User: The target is a heavy-metal-associated domain-containing protein from Bacteroidales.

Target sequence: MKTVNLKVKNMKCMGCVNSIQNSLTGMNGINDVKIDLTNQTVTLTYESDNALEDVFSKLKDIGYPAEKL

Starting nanobody, numbered sequentially: QVQLQESGGGLVQAGESLRLSCAASGGTLSIYSMGWFRQAPGKEREFVASITVDGSTTYAMDFVKGRFTISRDNSKNTLYLQMNSLKPEDTAVYYCAALVRVRDGSSIYTRFYWGQGTQVTVSS

Model: All structures and effects described here are a model's predictions, plausible but untested by experiment.

User: The first round pairs R101S and Y109M in the binder's CDR3. R101 forms a salt bridge with target D36 and leans on T38, while Y109 lies against target K34. Does binding go down?

Model: Yes, it is predicted to go down, so the starting design remains the incumbent. S101 only grazes T38, while M109 still meets K34. Binder D104 and I108 pick up contacts with K34 and D36, respectively. Losing the salt bridge may be the cost, but the two substitutions cannot be separated.

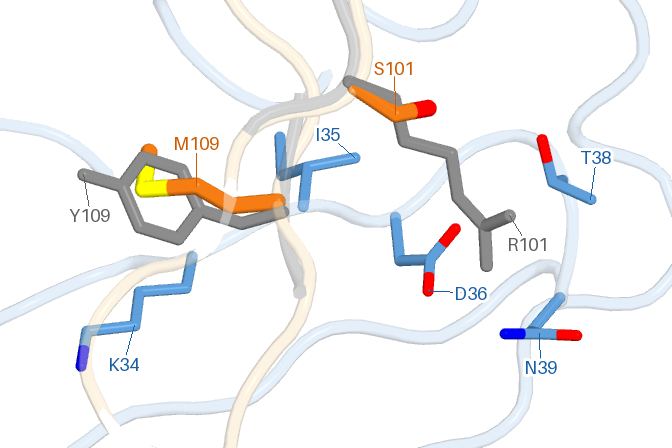
R101S and Y109M near target K34, D36 and T38, with old side chains gray, new ones orange and target residues blue. Throughout, dashed lines are the polar contacts of just the one model drawn; the text counts only contacts that most of the models share.

User: Binder G35, in CDR1, just brushes target M14. How does G35I affect the favourability of binding?

Model: Predicted favourability falls sharply, and the incumbent stays. The model cannot place this variant on the target with confidence. Glycine has no side chain, so it probably leaves room for M14 that isoleucine would fill.

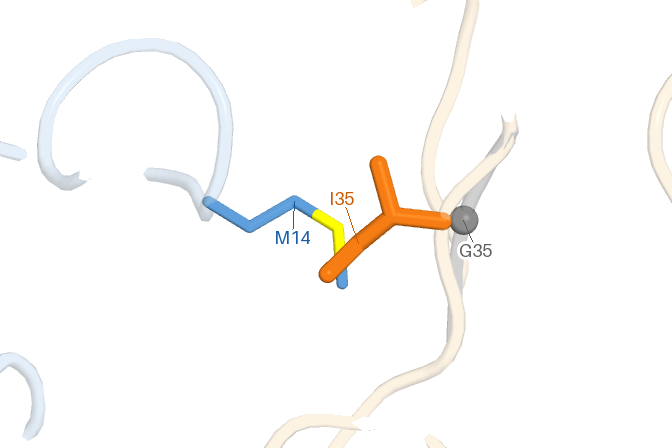
G35I beside target M14, overlaid on the incumbent's pose.

User: Binder S50, in CDR2, rests against target M14. Identify the impact of S50V on binding strength.

Model: Computed binding strength decreases greatly, and the substitution is dropped. No reliable bound arrangement emerges. Valine might seem a good partner for methionine, but its branched side chain may be too bulky here.

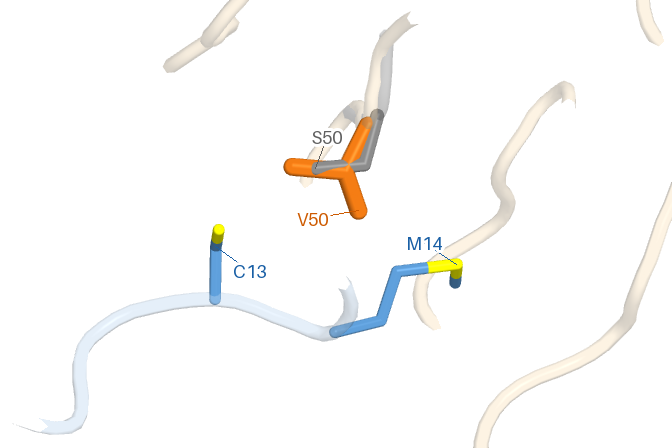
S50V beside target C13 and M14, superimposed on the incumbent's pose.

User: Binder I108, in CDR3, has only a glancing contact with target D36. Is I108S likely to hurt the interaction?

Model: No, it should help, and this variant becomes the incumbent. S108 hydrogen-bonds to D36, and binder Y59 gains a hydrogen bond to the backbone of target K12. A hydroxyl probably suits the charged carboxylate better than a hydrocarbon does.

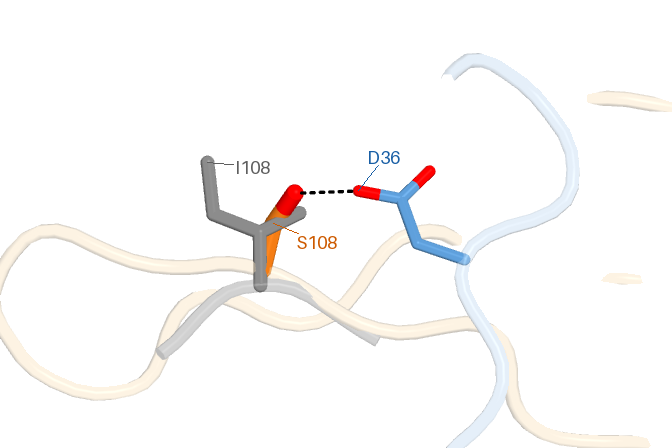
I108S beside target D36.

User: Binder T110, in CDR3, pairs backbone to backbone with target I35 and also hydrogen-bonds to the main chain of I35 and L37. After T110N, does binding go down?

Model: No, it is predicted to go up, and N110 is carried forward. It keeps the backbone pairing and the bond to L37, but gives up the extra bond to I35. Binder L99 gains packing against L37 relative to the previous incumbent. Asparagine may let the loop settle better, though the contacts do not fully explain the improvement.

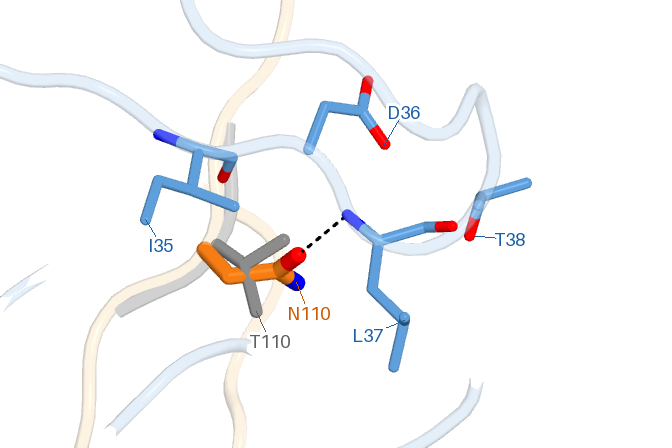
T110N beside target I35 and L37.

User: In the binder's CDR1, Y32 makes no lasting contact and S33 only skims target M14. How do Y32Q and S33E together affect favourability?

Model: It goes up in the model, and both join the incumbent. Q32 hydrogen-bonds to target T38. E33 lies along C13 and M14 and hydrogen-bonds to the M14 backbone. These flexible polar side chains seem to bring CDR1 into the interface, though neither can be credited alone.

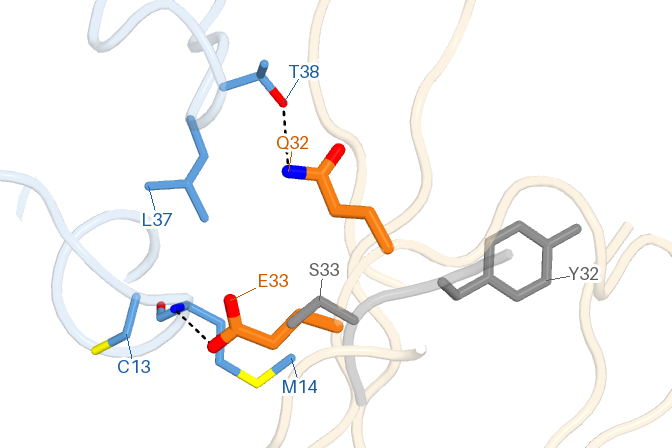
Y32Q and S33E near target C13, M14 and T38.

User: Binder G35 still sits at the edge of target M14. Identify the impact of G35L.

Model: Predicted binding strength decreases steeply, so glycine stays. As with isoleucine, the model finds no convincing pose. Moving the branch farther from the backbone does not help, which suggests that bulk itself is the problem.

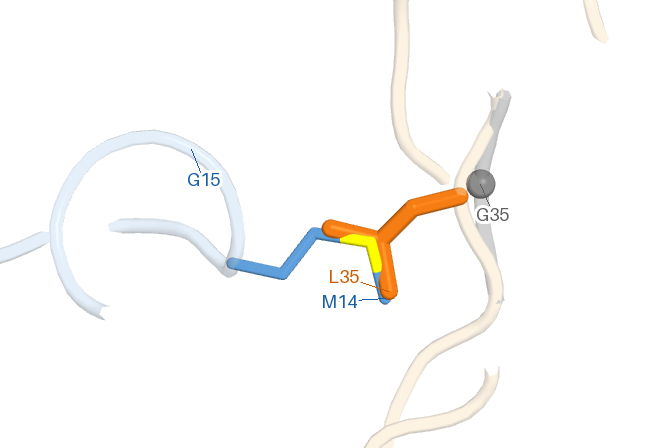
G35L near target M14 and G15, overlaid on the incumbent's pose.

User: Binder Y59, in CDR2, touches target K12 and C13 and hydrogen-bonds to the K12 backbone. Binder L99, in CDR3, nestles against M14, V17 and L37. Are Y59F and L99Y together likely to hurt?

Model: Yes, they likely hurt a great deal, and neither is kept. F59, lacking the hydroxyl, retains only C13. Y99 reaches the same residues as leucine, but binder F47 loses M14. Both the missing hydrogen bond and crowding by the larger ring could contribute.

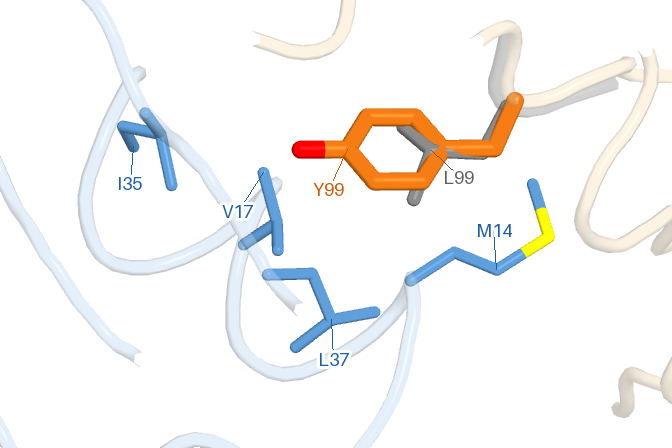
L99Y among target M14, V17 and L37.

User: Binder A97, at the base of CDR3, contacts target M14. Does binding go down after A97I?

Model: Yes, predicted binding goes down, and the incumbent holds. I97 still meets M14. Binder R101 regains its D36 salt bridge and T38 contact, which had lapsed in the incumbent, and N110 gains packing against I35. These gains do not explain a decline; perhaps isoleucine crowds M14.

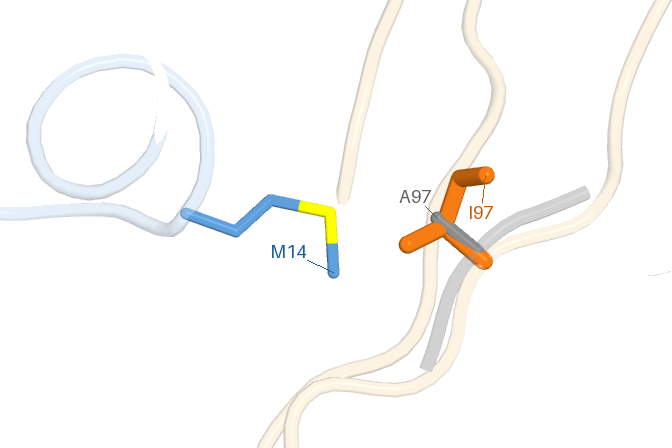
A97I beside target M14.

User: Binder E33 lies along target C13 and M14 and bonds to the M14 backbone, while N110 bonds to the backbone of I35 and L37. How does reverting both, with E33S and N110T, affect favourability?

Model: Computed favourability drops a long way, so E33 and N110 stay. S33 hardly reaches M14. T110 recovers its extra bond to I35, but binder L99 loses L37. This agrees with the earlier gains, without showing which reversion costs more.

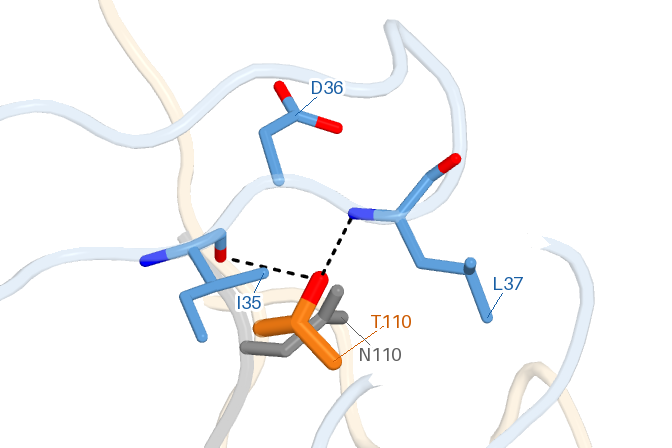
N110T beside target I35, D36 and L37.

User: Binder A98, in CDR3, is only marginally in contact with target M14. Identify the impact of A98I.

Model: Predicted binding strength is essentially unaffected, and the incumbent stays. I98 is just as marginal to M14, probably because this side chain points away from it.

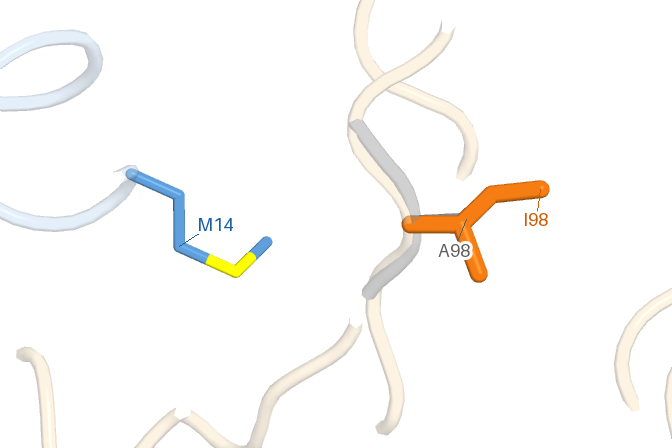
A98I near target M14.

User: Binder G35 borders target M14, and F112, in CDR3, covers M14, V17 and N18. Are G35N and F112Y together likely to hurt?

Model: Yes, they are expected to hurt badly, and both are discarded. The model gives no trustworthy complex. Asparagine may crowd M14, as the other replacements for G35 seem to, but the added hydroxyl at 112 could also contribute.

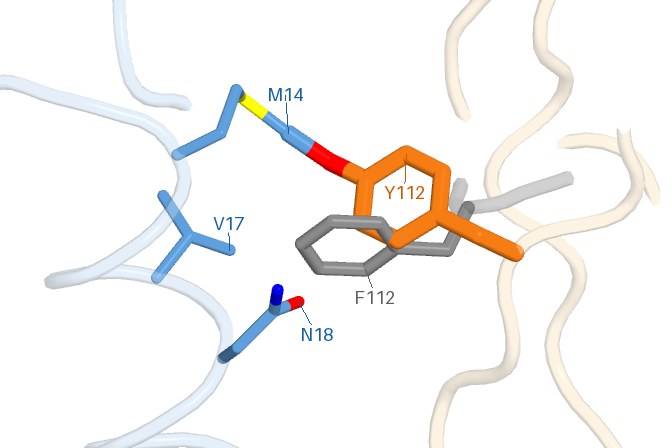
F112Y near target M14, V17 and N18.

User: Binder A97 touches target M14, and L99 touches M14, V17 and L37. After A97V with L99I, does binding go down?

Model: Yes, it goes down in the prediction, leaving the incumbent in place. V97 and I99 both meet M14, but I99 no longer reaches V17 or L37. Binder R101 again engages D36 and T38. Leucine's shape may span this hydrophobic patch better, although extra bulk at 97 may also be responsible.

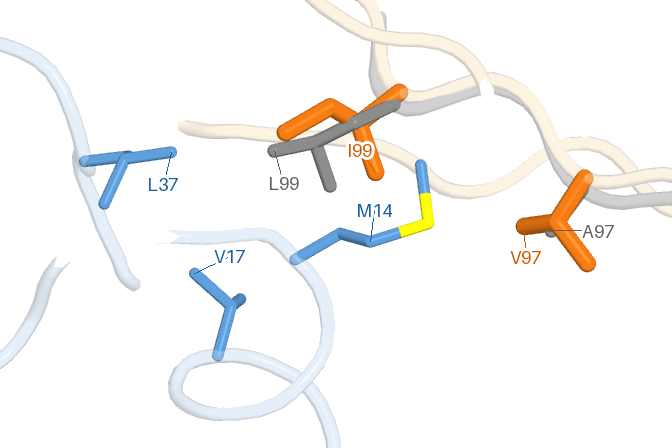
A97V and L99I near target M14, V17 and L37.

User: Binder Y109 lies against target K34. How does Y109H affect favourability?

Model: It is about the same in the model, so Y109 stays. H109 keeps the K34 contact, and binder R101 forms its salt bridge with D36 without an evident net benefit. A smaller ring seems sufficient beside the lysine.

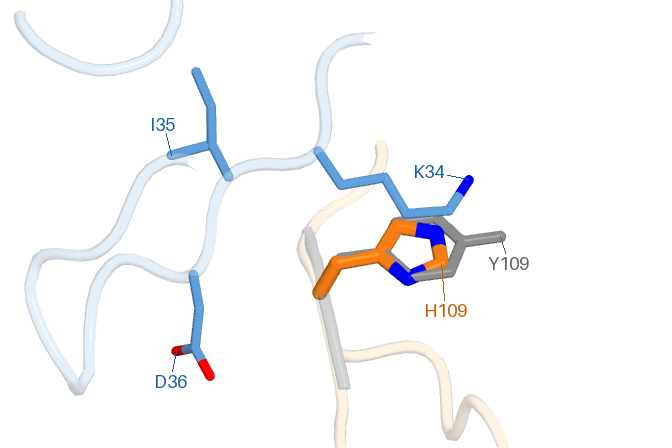
Y109H near target K34, I35 and D36.

User: Binder F112 spans target M14, V17 and N18. Identify the impact of F112L.

Model: Computed binding strength hardly changes, and the incumbent is retained. L112 keeps M14 and N18 but loses V17. Binder W114 gains contact with N18, while S108 loses its bond to D36. The changes may offset each other, and an aromatic ring appears optional here.

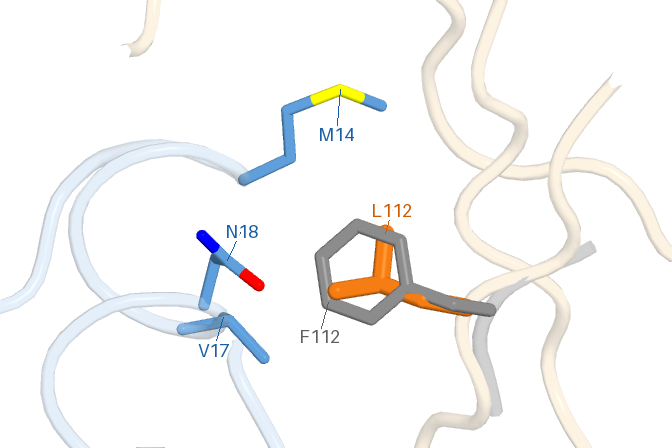
F112L beside target M14, V17 and N18.

User: Is Y109F, at the binder position resting on target K34, likely to hurt?

Model: No, the predicted interaction stays about the same, as does the incumbent. F109 still lies against K34, suggesting that the tyrosine hydroxyl adds little.

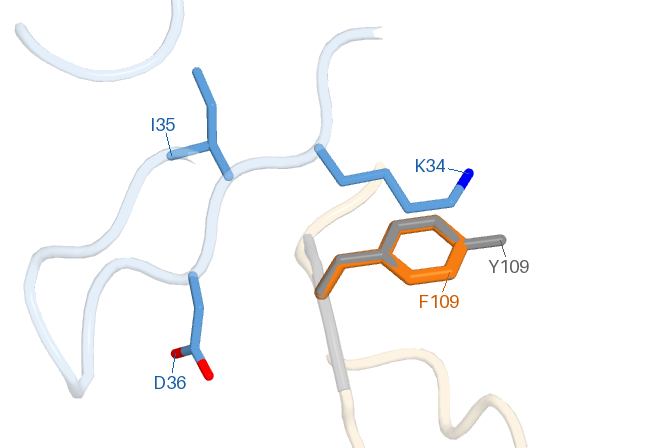
Y109F near target K34, I35 and D36.

User: Binder S50 rests against target M14, which A98 only grazes. Does binding go down with S50I and A98I together?

Model: Yes, it is predicted to go down sharply, and neither is adopted. I50 still meets M14, and I98 remains marginal. Binder Y59 loses its hydrogen bond and its contacts with K12 and C13, while Q32 gains L37 and R101 gains T38. Since A98I alone changes little, S50I is the likely cause, perhaps by displacing Y59. That fits the result for S50V.

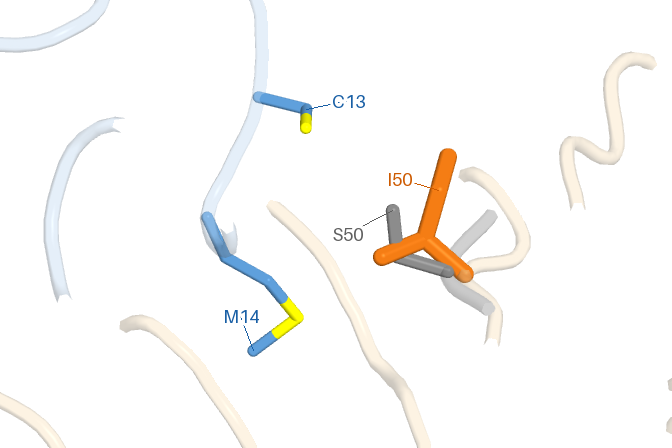
S50I beside target C13 and M14.

User: Which design is best overall, and what does this target want from a binder?

Model: The best carries Y32Q, S33E, I108S and T110N. It is predicted to bind far better than the start, with a confidently modelled interface.

Its sequence: QVQLQESGGGLVQAGESLRLSCAASGGTLSIQEMGWFRQAPGKEREFVASITVDGSTTYAMDFVKGRFTISRDNSKNTLYLQMNSLKPEDTAVYYCAALVRVRDGSSSYNRFYWGQGTQVTVSS

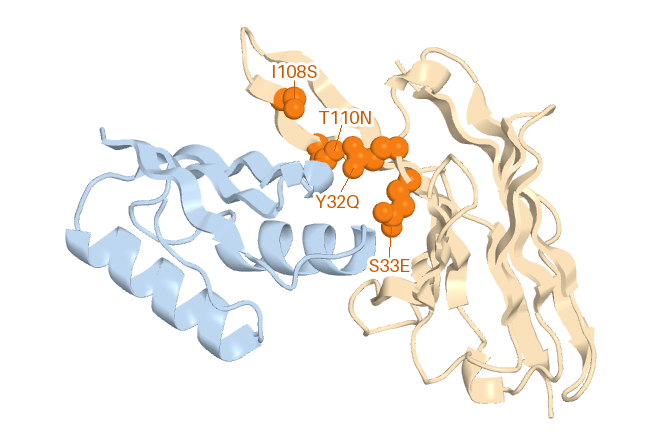
The whole final complex, with the target pale blue, the binder pale orange and the side chains that differ from the start as orange spheres.

The predictions favor a close-fitting pocket around target M14. Binder framework residues F37 and F47 line it together with L99 and F112, and those last two also reach V17. Leucine is the best-supported choice at 99, while 112 accepts phenylalanine or leucine. The small residues G35, S50 and A97 are best left small, since every variant that enlarges one fares worse.

Around that pocket, the predictions favor polar binder side chains that can hydrogen-bond to the target: Q32 to T38, S108 to D36, and E33, Y59 and N110 to the backbone at M14, K12 and L37, respectively. Position 110 also pairs its own backbone with I35. Position 109 accepts several rings against K34, and 98 tolerates isoleucine. The main things to avoid are crowding M14 and assuming that added contacts, even a salt bridge, mean stronger predicted binding.